The MobA-like NTP transferase domain-containing protein from Micromonospora posed a problem of mixed chemistry. The site combined an alanine-rich helix, which offered little for side chains to grip, with a strand bearing aromatic residues and a scattering of charges nearby. A binder had to cover the nonpolar surface while accommodating those polar groups.

Target sequence: MAADRPGRSRPTLTVIVPCAGVQRRFDAPYPKELHRINHAESIIDHALAPVRDFAARRDASVRLVVVIRAHKADTVAYLARYADVLDTVFVYQADRHGPDLSGAVTAALPLCTGPTAVVLPDQVVTDDVLAQRFAEAYDLLARHPYAVLAATIHDPVRLANDGALRLRGRGPVRVVEHAAEKPADPSGFNAAWATVFAAAAHRDGLPGIMTGAGATALVDSPAILVDGFHNVNRVDDL

Starting minibinder, 73 residues: MIEEVIERLRRSKNKDLREIAIIVEALAEALRGDPNITAELVPYDGRLVKVRKYDDEGRPRFVVVVDVEKLRR

The two are predicted to dock like this:
């Protein structure tokens, strides 16, 4: 009965970063998440900024569970820079896990403890208060099994390629009425999630949420709206 | 020490272990010259390969984890 996480303190938050995917539309000789946004940062640094801010703002132990395969060796090397900032773990997504997002989350679960979030490494959210929104979503887990950061999206092409949501209500915090992963028919959806949070008791539901059949687990969850949500699909989108 | 682990992974008949060798080598190169890096093949319920870096106070900062039991099949 050895501890399944030897040498680690109990984290306030575990963050799964699914990096093992294939970049079919980003035609470059390097991983998409390593594309430079500015002089100091790549896309993945931008995606992880709210995580770093959460750790600093809360003086919290945050574990980063990065899911990879061999074609992402450069991303692993890049993330070595976080060695002095976050409790960073790399997990190999084996064939038995499946090749998709649900498989990546499944591969990460044995290393997750406490509340858990899924943060996508290849998305850009330029919301000026994203770090505050991230912390607010975390705090909602005290009363909810799940919470999401979401953006309103009306483009059916984007909805068909994302974790699509139908949000109900008004104001900055909405309620998830429906959810589907990459719906074949995007009509009836008006948003997509950027980040999914699960309370500790419910983190085992995360792989299912990343599938079409299991996404309904998000129904009735609070959704905190964020601005400036962009998918990076081609080099010239930047 | 980390070189010995990399070579053992490279010679494996299991393709996933050979892929993991690529990952561990990339990490070792990124941290080249850091005296606080250790590497070992650690069976945890037959499931773990670990590479660890420790800070100057002896606290672990990251680890590479693999499901070794599955890869040996």

All structures and outcomes here came from computation, and none was measured at the bench. At the start, the binder's second helix lay against target residues including V76 and Y92, while its third strand paired with the target's strand at T88 and F90. Edited positions always refer to the binder.

## Candidate 1

With E to R at position 29, D to R at position 34 and K to V at position 50, predicted binding was stronger. Loop residue D34 had lacked a steady contact, whereas R34 formed a salt bridge with target D84 and a hydrogen bond to the backbone of target A80. Binder F62 also picked up target L79. Positions 29 and 50 made no lasting contact either way, so a positive charge near D84 was a plausible explanation, though it was not tested alone. This became the running best.

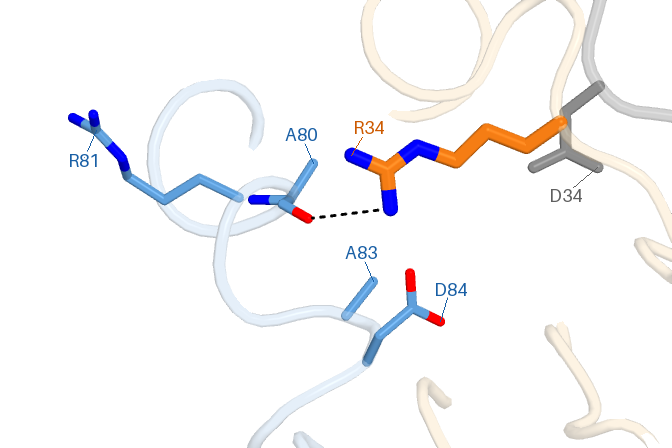
D to R at position 34 near target A80 and D84, with the old side chain gray, the new one orange and target residues blue. Here and below, any dashes link polar atoms that lie close in one sampled model; the discussion ignores those that don't recur across predictions.

## Candidate 2

Combining D to F at position 16, L to V at position 31 and Y to E at position 54 ranked far worse. The complex could no longer be placed with confidence. In the second helix, D16 had hydrogen-bonded to target Y92 and L31 had rested on target A80, while Y54 had no steady partner. Losing a polar contact and shortening a nonpolar one could both have hurt. The edits were dropped.

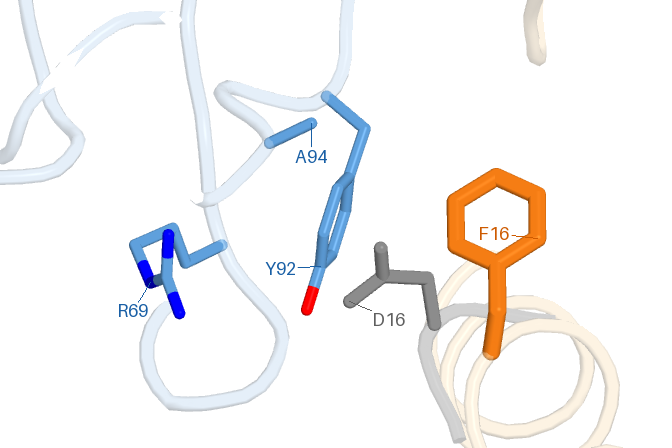
D to F at position 16, with target R69, Y92 and A94.

## Candidate 3

P to L at position 60 left predicted affinity about the same. This loop proline had only grazed target D87, and the leucine lay against D4 near the target's N-terminus. Contact with a charged, probably mobile segment apparently added little, and the running best stood.

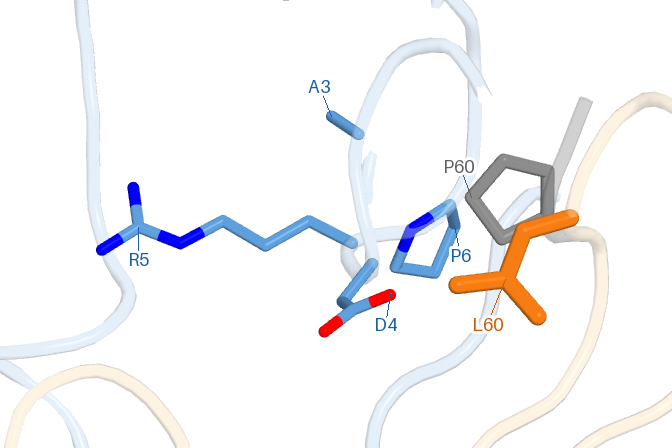
P to L at position 60, beside target A3, D4, R5 and P6.

## Candidate 4

E to Q at position 57 ranked about level. Neither side chain at this loop position engaged the target, consistent with its charge mattering little. The edit was not kept.

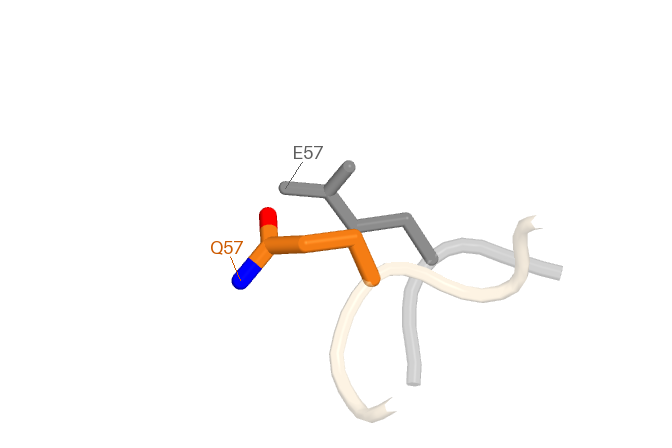
E to Q at position 57, with no target residue near enough to show.

## Candidate 5

The calculation disfavored I to V at position 23, R to Y at position 34 and Y to F at position 54. The smaller V23 kept target I68 and V76 and gained A73, but lost R69, A70 and Y92. Y34 merely brushed target D84, giving up arginine's salt bridge and hydrogen bond, and binder D16 lost its hydrogen bond to target Y92. Position 54 stayed out of contact. Either thinner packing or lost polar bonds could explain the result, and the set was discarded.

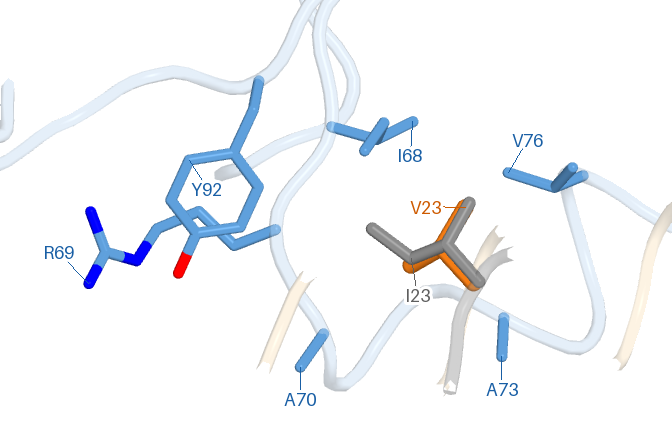
I to V at position 23, among target I68, A70, V76 and Y92.

## Candidate 6

Predicted affinity fell sharply with D to F at position 16, I to L at position 23 and F to K at position 62. No reliable binding pose emerged. All three original residues had touched the target, with F62 in the third strand covering a largely nonpolar patch around target L79, A83 and F90. Lysine may have suited that patch poorly, but F16 had also appeared in the earlier collapse, so the cause remained open. Nothing was carried forward.

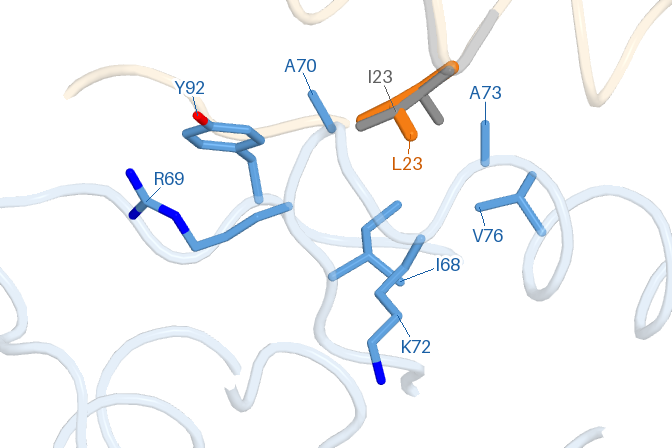
I to L at position 23, with target I68, A70, V76 and Y92.

## Candidate 7

A to Y at position 30, G to F at position 58 and V to L at position 63 gave weaker predicted binding. Y30 lay on target A80, where alanine had met A77, and binder R34 lost its hydrogen bond to A80, suggesting that the ring crowded the helix contact. L63 kept the strand pairing and added packing on target V89, while position 58 touched nothing steadily. Binder F62 also lost target L79. The running best was unchanged.

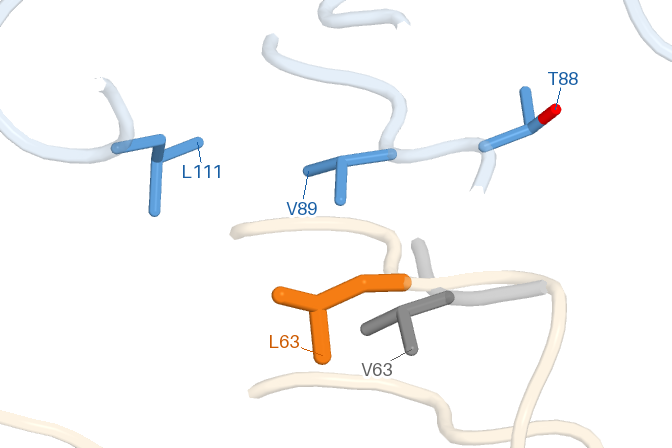
V to L at position 63, near target T88, V89 and L111.

## Candidate 8

I to A at position 37, Y to F at position 44 and F to N at position 62 made little difference to the ranking. N62 surrendered most of phenylalanine's packing but kept target A83 and hydrogen-bonded to the backbone of target T88. Position 44 lost target L111, binder R61 lost a backbone bond to T88, and position 37 remained unengaged. An aromatic ring at 62 thus seemed dispensable in this combination, which was not adopted.

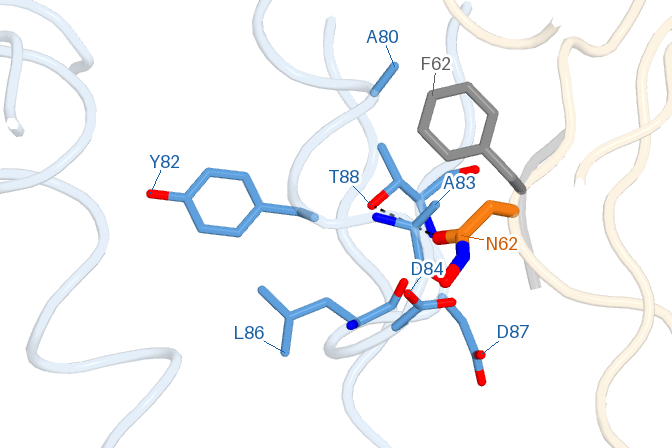
F to N at position 62, beside target A80, A83 and T88.

## Candidate 9

K to Y at position 15 was predicted to bind more tightly. In the running best, this second-helix lysine had sat close to target R69, placing two positive charges together. Tyrosine only skimmed target R69 and Y92, so relief of repulsion was a likelier cause than new packing. This became the running best.

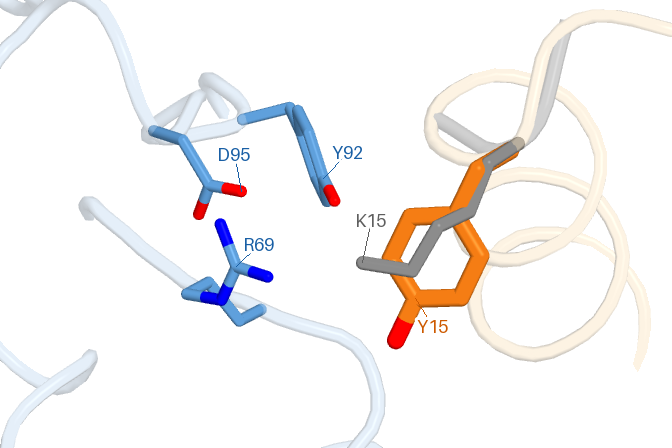
K to Y at position 15, near target R69, Y92 and D95.

## Candidate 10

Y to P at position 44 ranked worse. Neither residue held a steady target contact here, yet binder L31 lost target A80 and binder R47 lost target P110. Proline lacks a backbone NH and may have distorted the first strand, disturbing contacts indirectly. The edit was rejected.

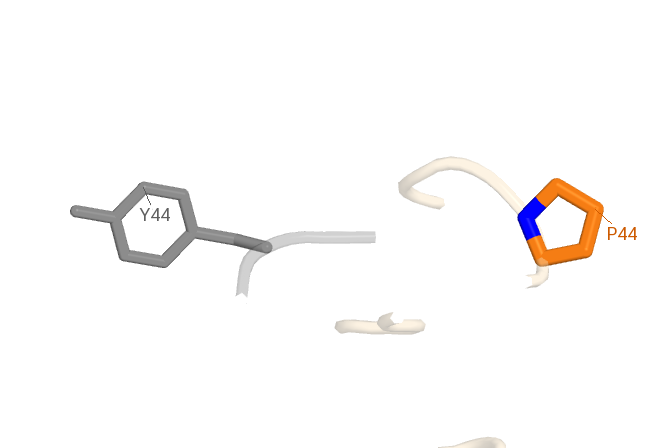
Y to P at position 44, with the old binder overlaid on the new pose and no target residue close enough to draw.

## Candidate 11

The calculation strongly favored I to A at position 37, K to M at position 53 and P to L at position 60. The binder shifted on the target. Replacing K53 in the second strand removed its salt bridge to target D84, and binder R61 formed one instead. L60 settled against target R5, while A37 made no steady contact.

In the new pose, binder V66 reached target Y92 and I23 traded target R69 for A73, while A30 and L31 left the target helix. A37 and L60 had each appeared in level candidates, which pointed toward M53 or a joint effect without isolating either. All three edits entered the running best.

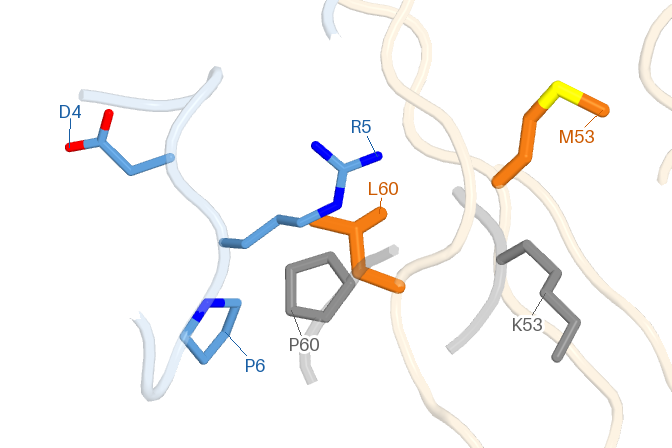
P to L at position 60 and K to M at position 53, with target D4, R5 and P6 and the old binder overlaid on the new pose.

## Candidate 12

Predicted affinity fell with D to V at position 16. Aspartate had hydrogen-bonded to target Y92 and, in this pose, formed a salt bridge with target R96. Valine retained only the packing on Y92, and new contacts from binder Y15 to target D95 and binder Y44 to target P110 did not compensate. A nonpolar, beta-branched residue probably suited this polar spot on the helix poorly. D16 stayed.

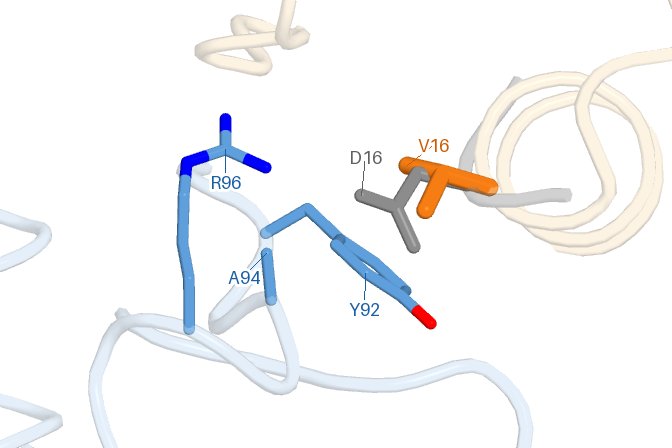
D to V at position 16, with target Y92, A94 and R96.

## Candidate 13

N to D at position 14, Y to P at position 15 and Y to P at position 44 were together predicted to bind more weakly. P15 lost tyrosine's light contacts, P44 lost packing on target M1 and A2, and loop position 14 had no partner either way. Binder V64 left target F90, although L60 gained target P6. Backbone strain from proline again offered a possible explanation, and the edits were set aside.

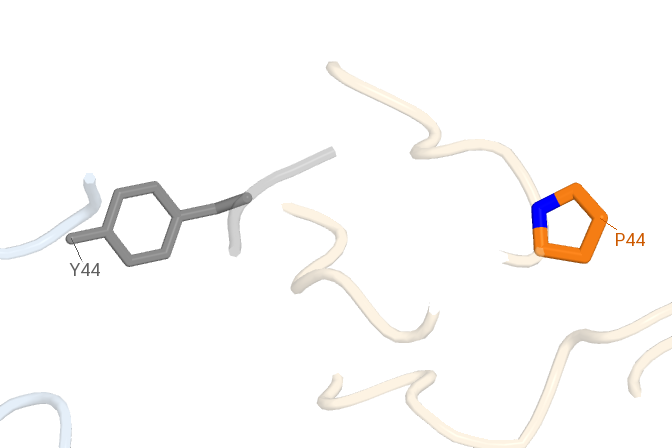
Y to P at position 44, with the old binder superposed on the new pose and no target residue in drawing range.

## Candidate 14

I to F at position 23, A to L at position 26 and V to I at position 65 ranked much worse. F23 added target K72 and L26 still met target A73, but the pose moved, and I65 lost valine's backbone bonds to target F90 and Y92 and its packing on L111. Binder D16 lost its hydrogen bond to Y92, and R59 replaced R61 opposite target D84. The added bulk may have levered the strands apart. The running best was retained.

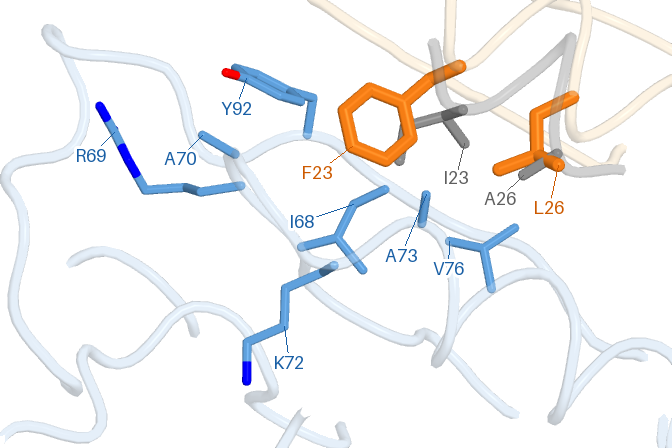
I to F at position 23 and A to L at position 26, against target I68, A70, K72, A73 and V76.

## Candidate 15

With D to N at position 16, R to K at position 52 and V to A at position 64, predicted binding held roughly steady. N16 kept only its packing on target Y92, K52 lost arginine's hydrogen bonds to the backbone of target A2 and D4, and A64 scarcely reached target F90. Binder E19 and I23 also shed packing. The contacts did not explain the level result, though it suggested that polarity or shape at 16 mattered more than the salt bridge. The edits were not kept.

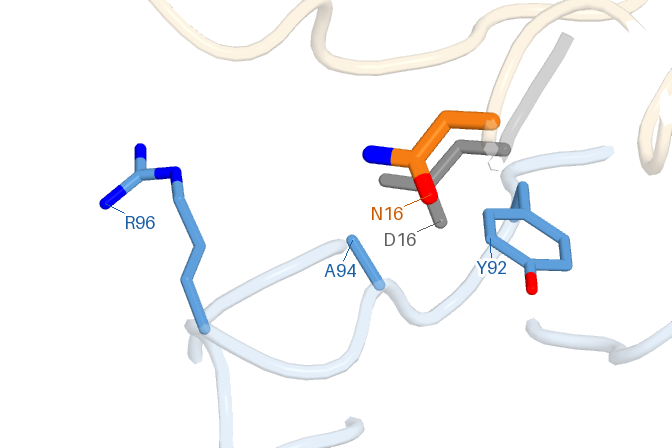
D to N at position 16, beside target Y92, A94 and R96.

## Candidate 16

P to E at position 43 was neither favored nor disfavored by the calculation. This first-strand position made no steady target contact with either residue, and the running best remained.

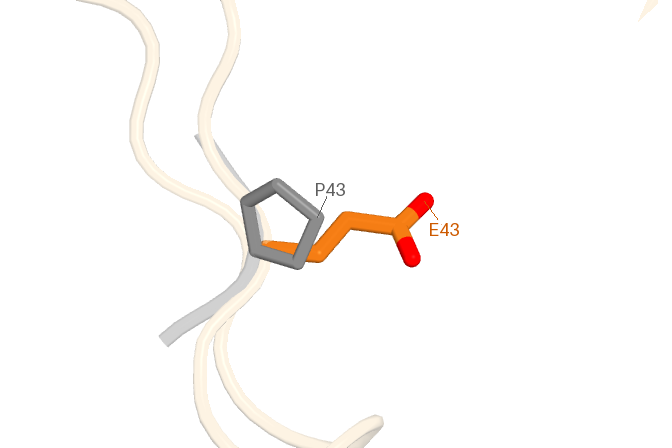
P to E at position 43, with no target residue nearby to display.

## The overall best

Candidate 11 was the best design, ranking far above the start with a confidently predicted interface. It carried Y15, R29, R34, A37, V50, M53 and L60.

Final sequence: MIEEVIERLRRSKNYDLREIAIIVEALARALRGRPNATAELVPYDGRLVVVRMYDDEGRLRFVVVVDVEKLRR

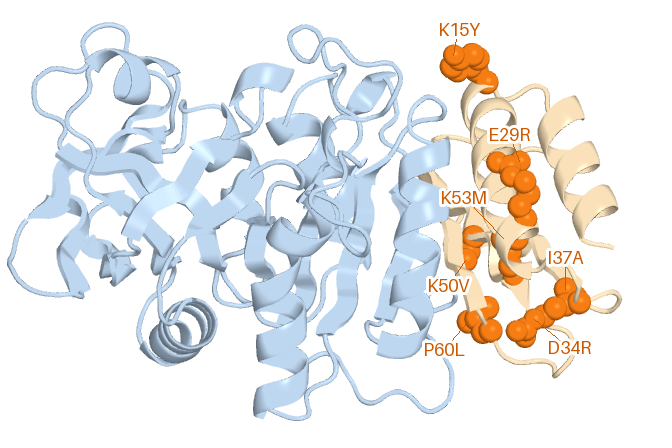
The final complex, with the target pale blue, the binder pale orange and side chains differing from the start as orange spheres.

The predictions favored a binder that paired its backbone with target F90 and Y92 through V63 and V65, and covered the neighboring helix with modest nonpolar side chains. I23 lay across target I68, A70, A73 and V76, flanked by A26 and L27. Every replacement at 23 ranked worse, although always alongside other edits. Target Y92 was surrounded by binder D16, E19, I20 and V66, with a small polar residue apparently preferred at 16.

At the edges, the favored design placed R61 opposite target D84, D16 and D67 opposite target R96, and neutral Y15 near target R69. The predictions argued against a positive charge at 15, a hydrophobic residue at 16, proline at 44 and, less certainly, extra bulk where the two helices met.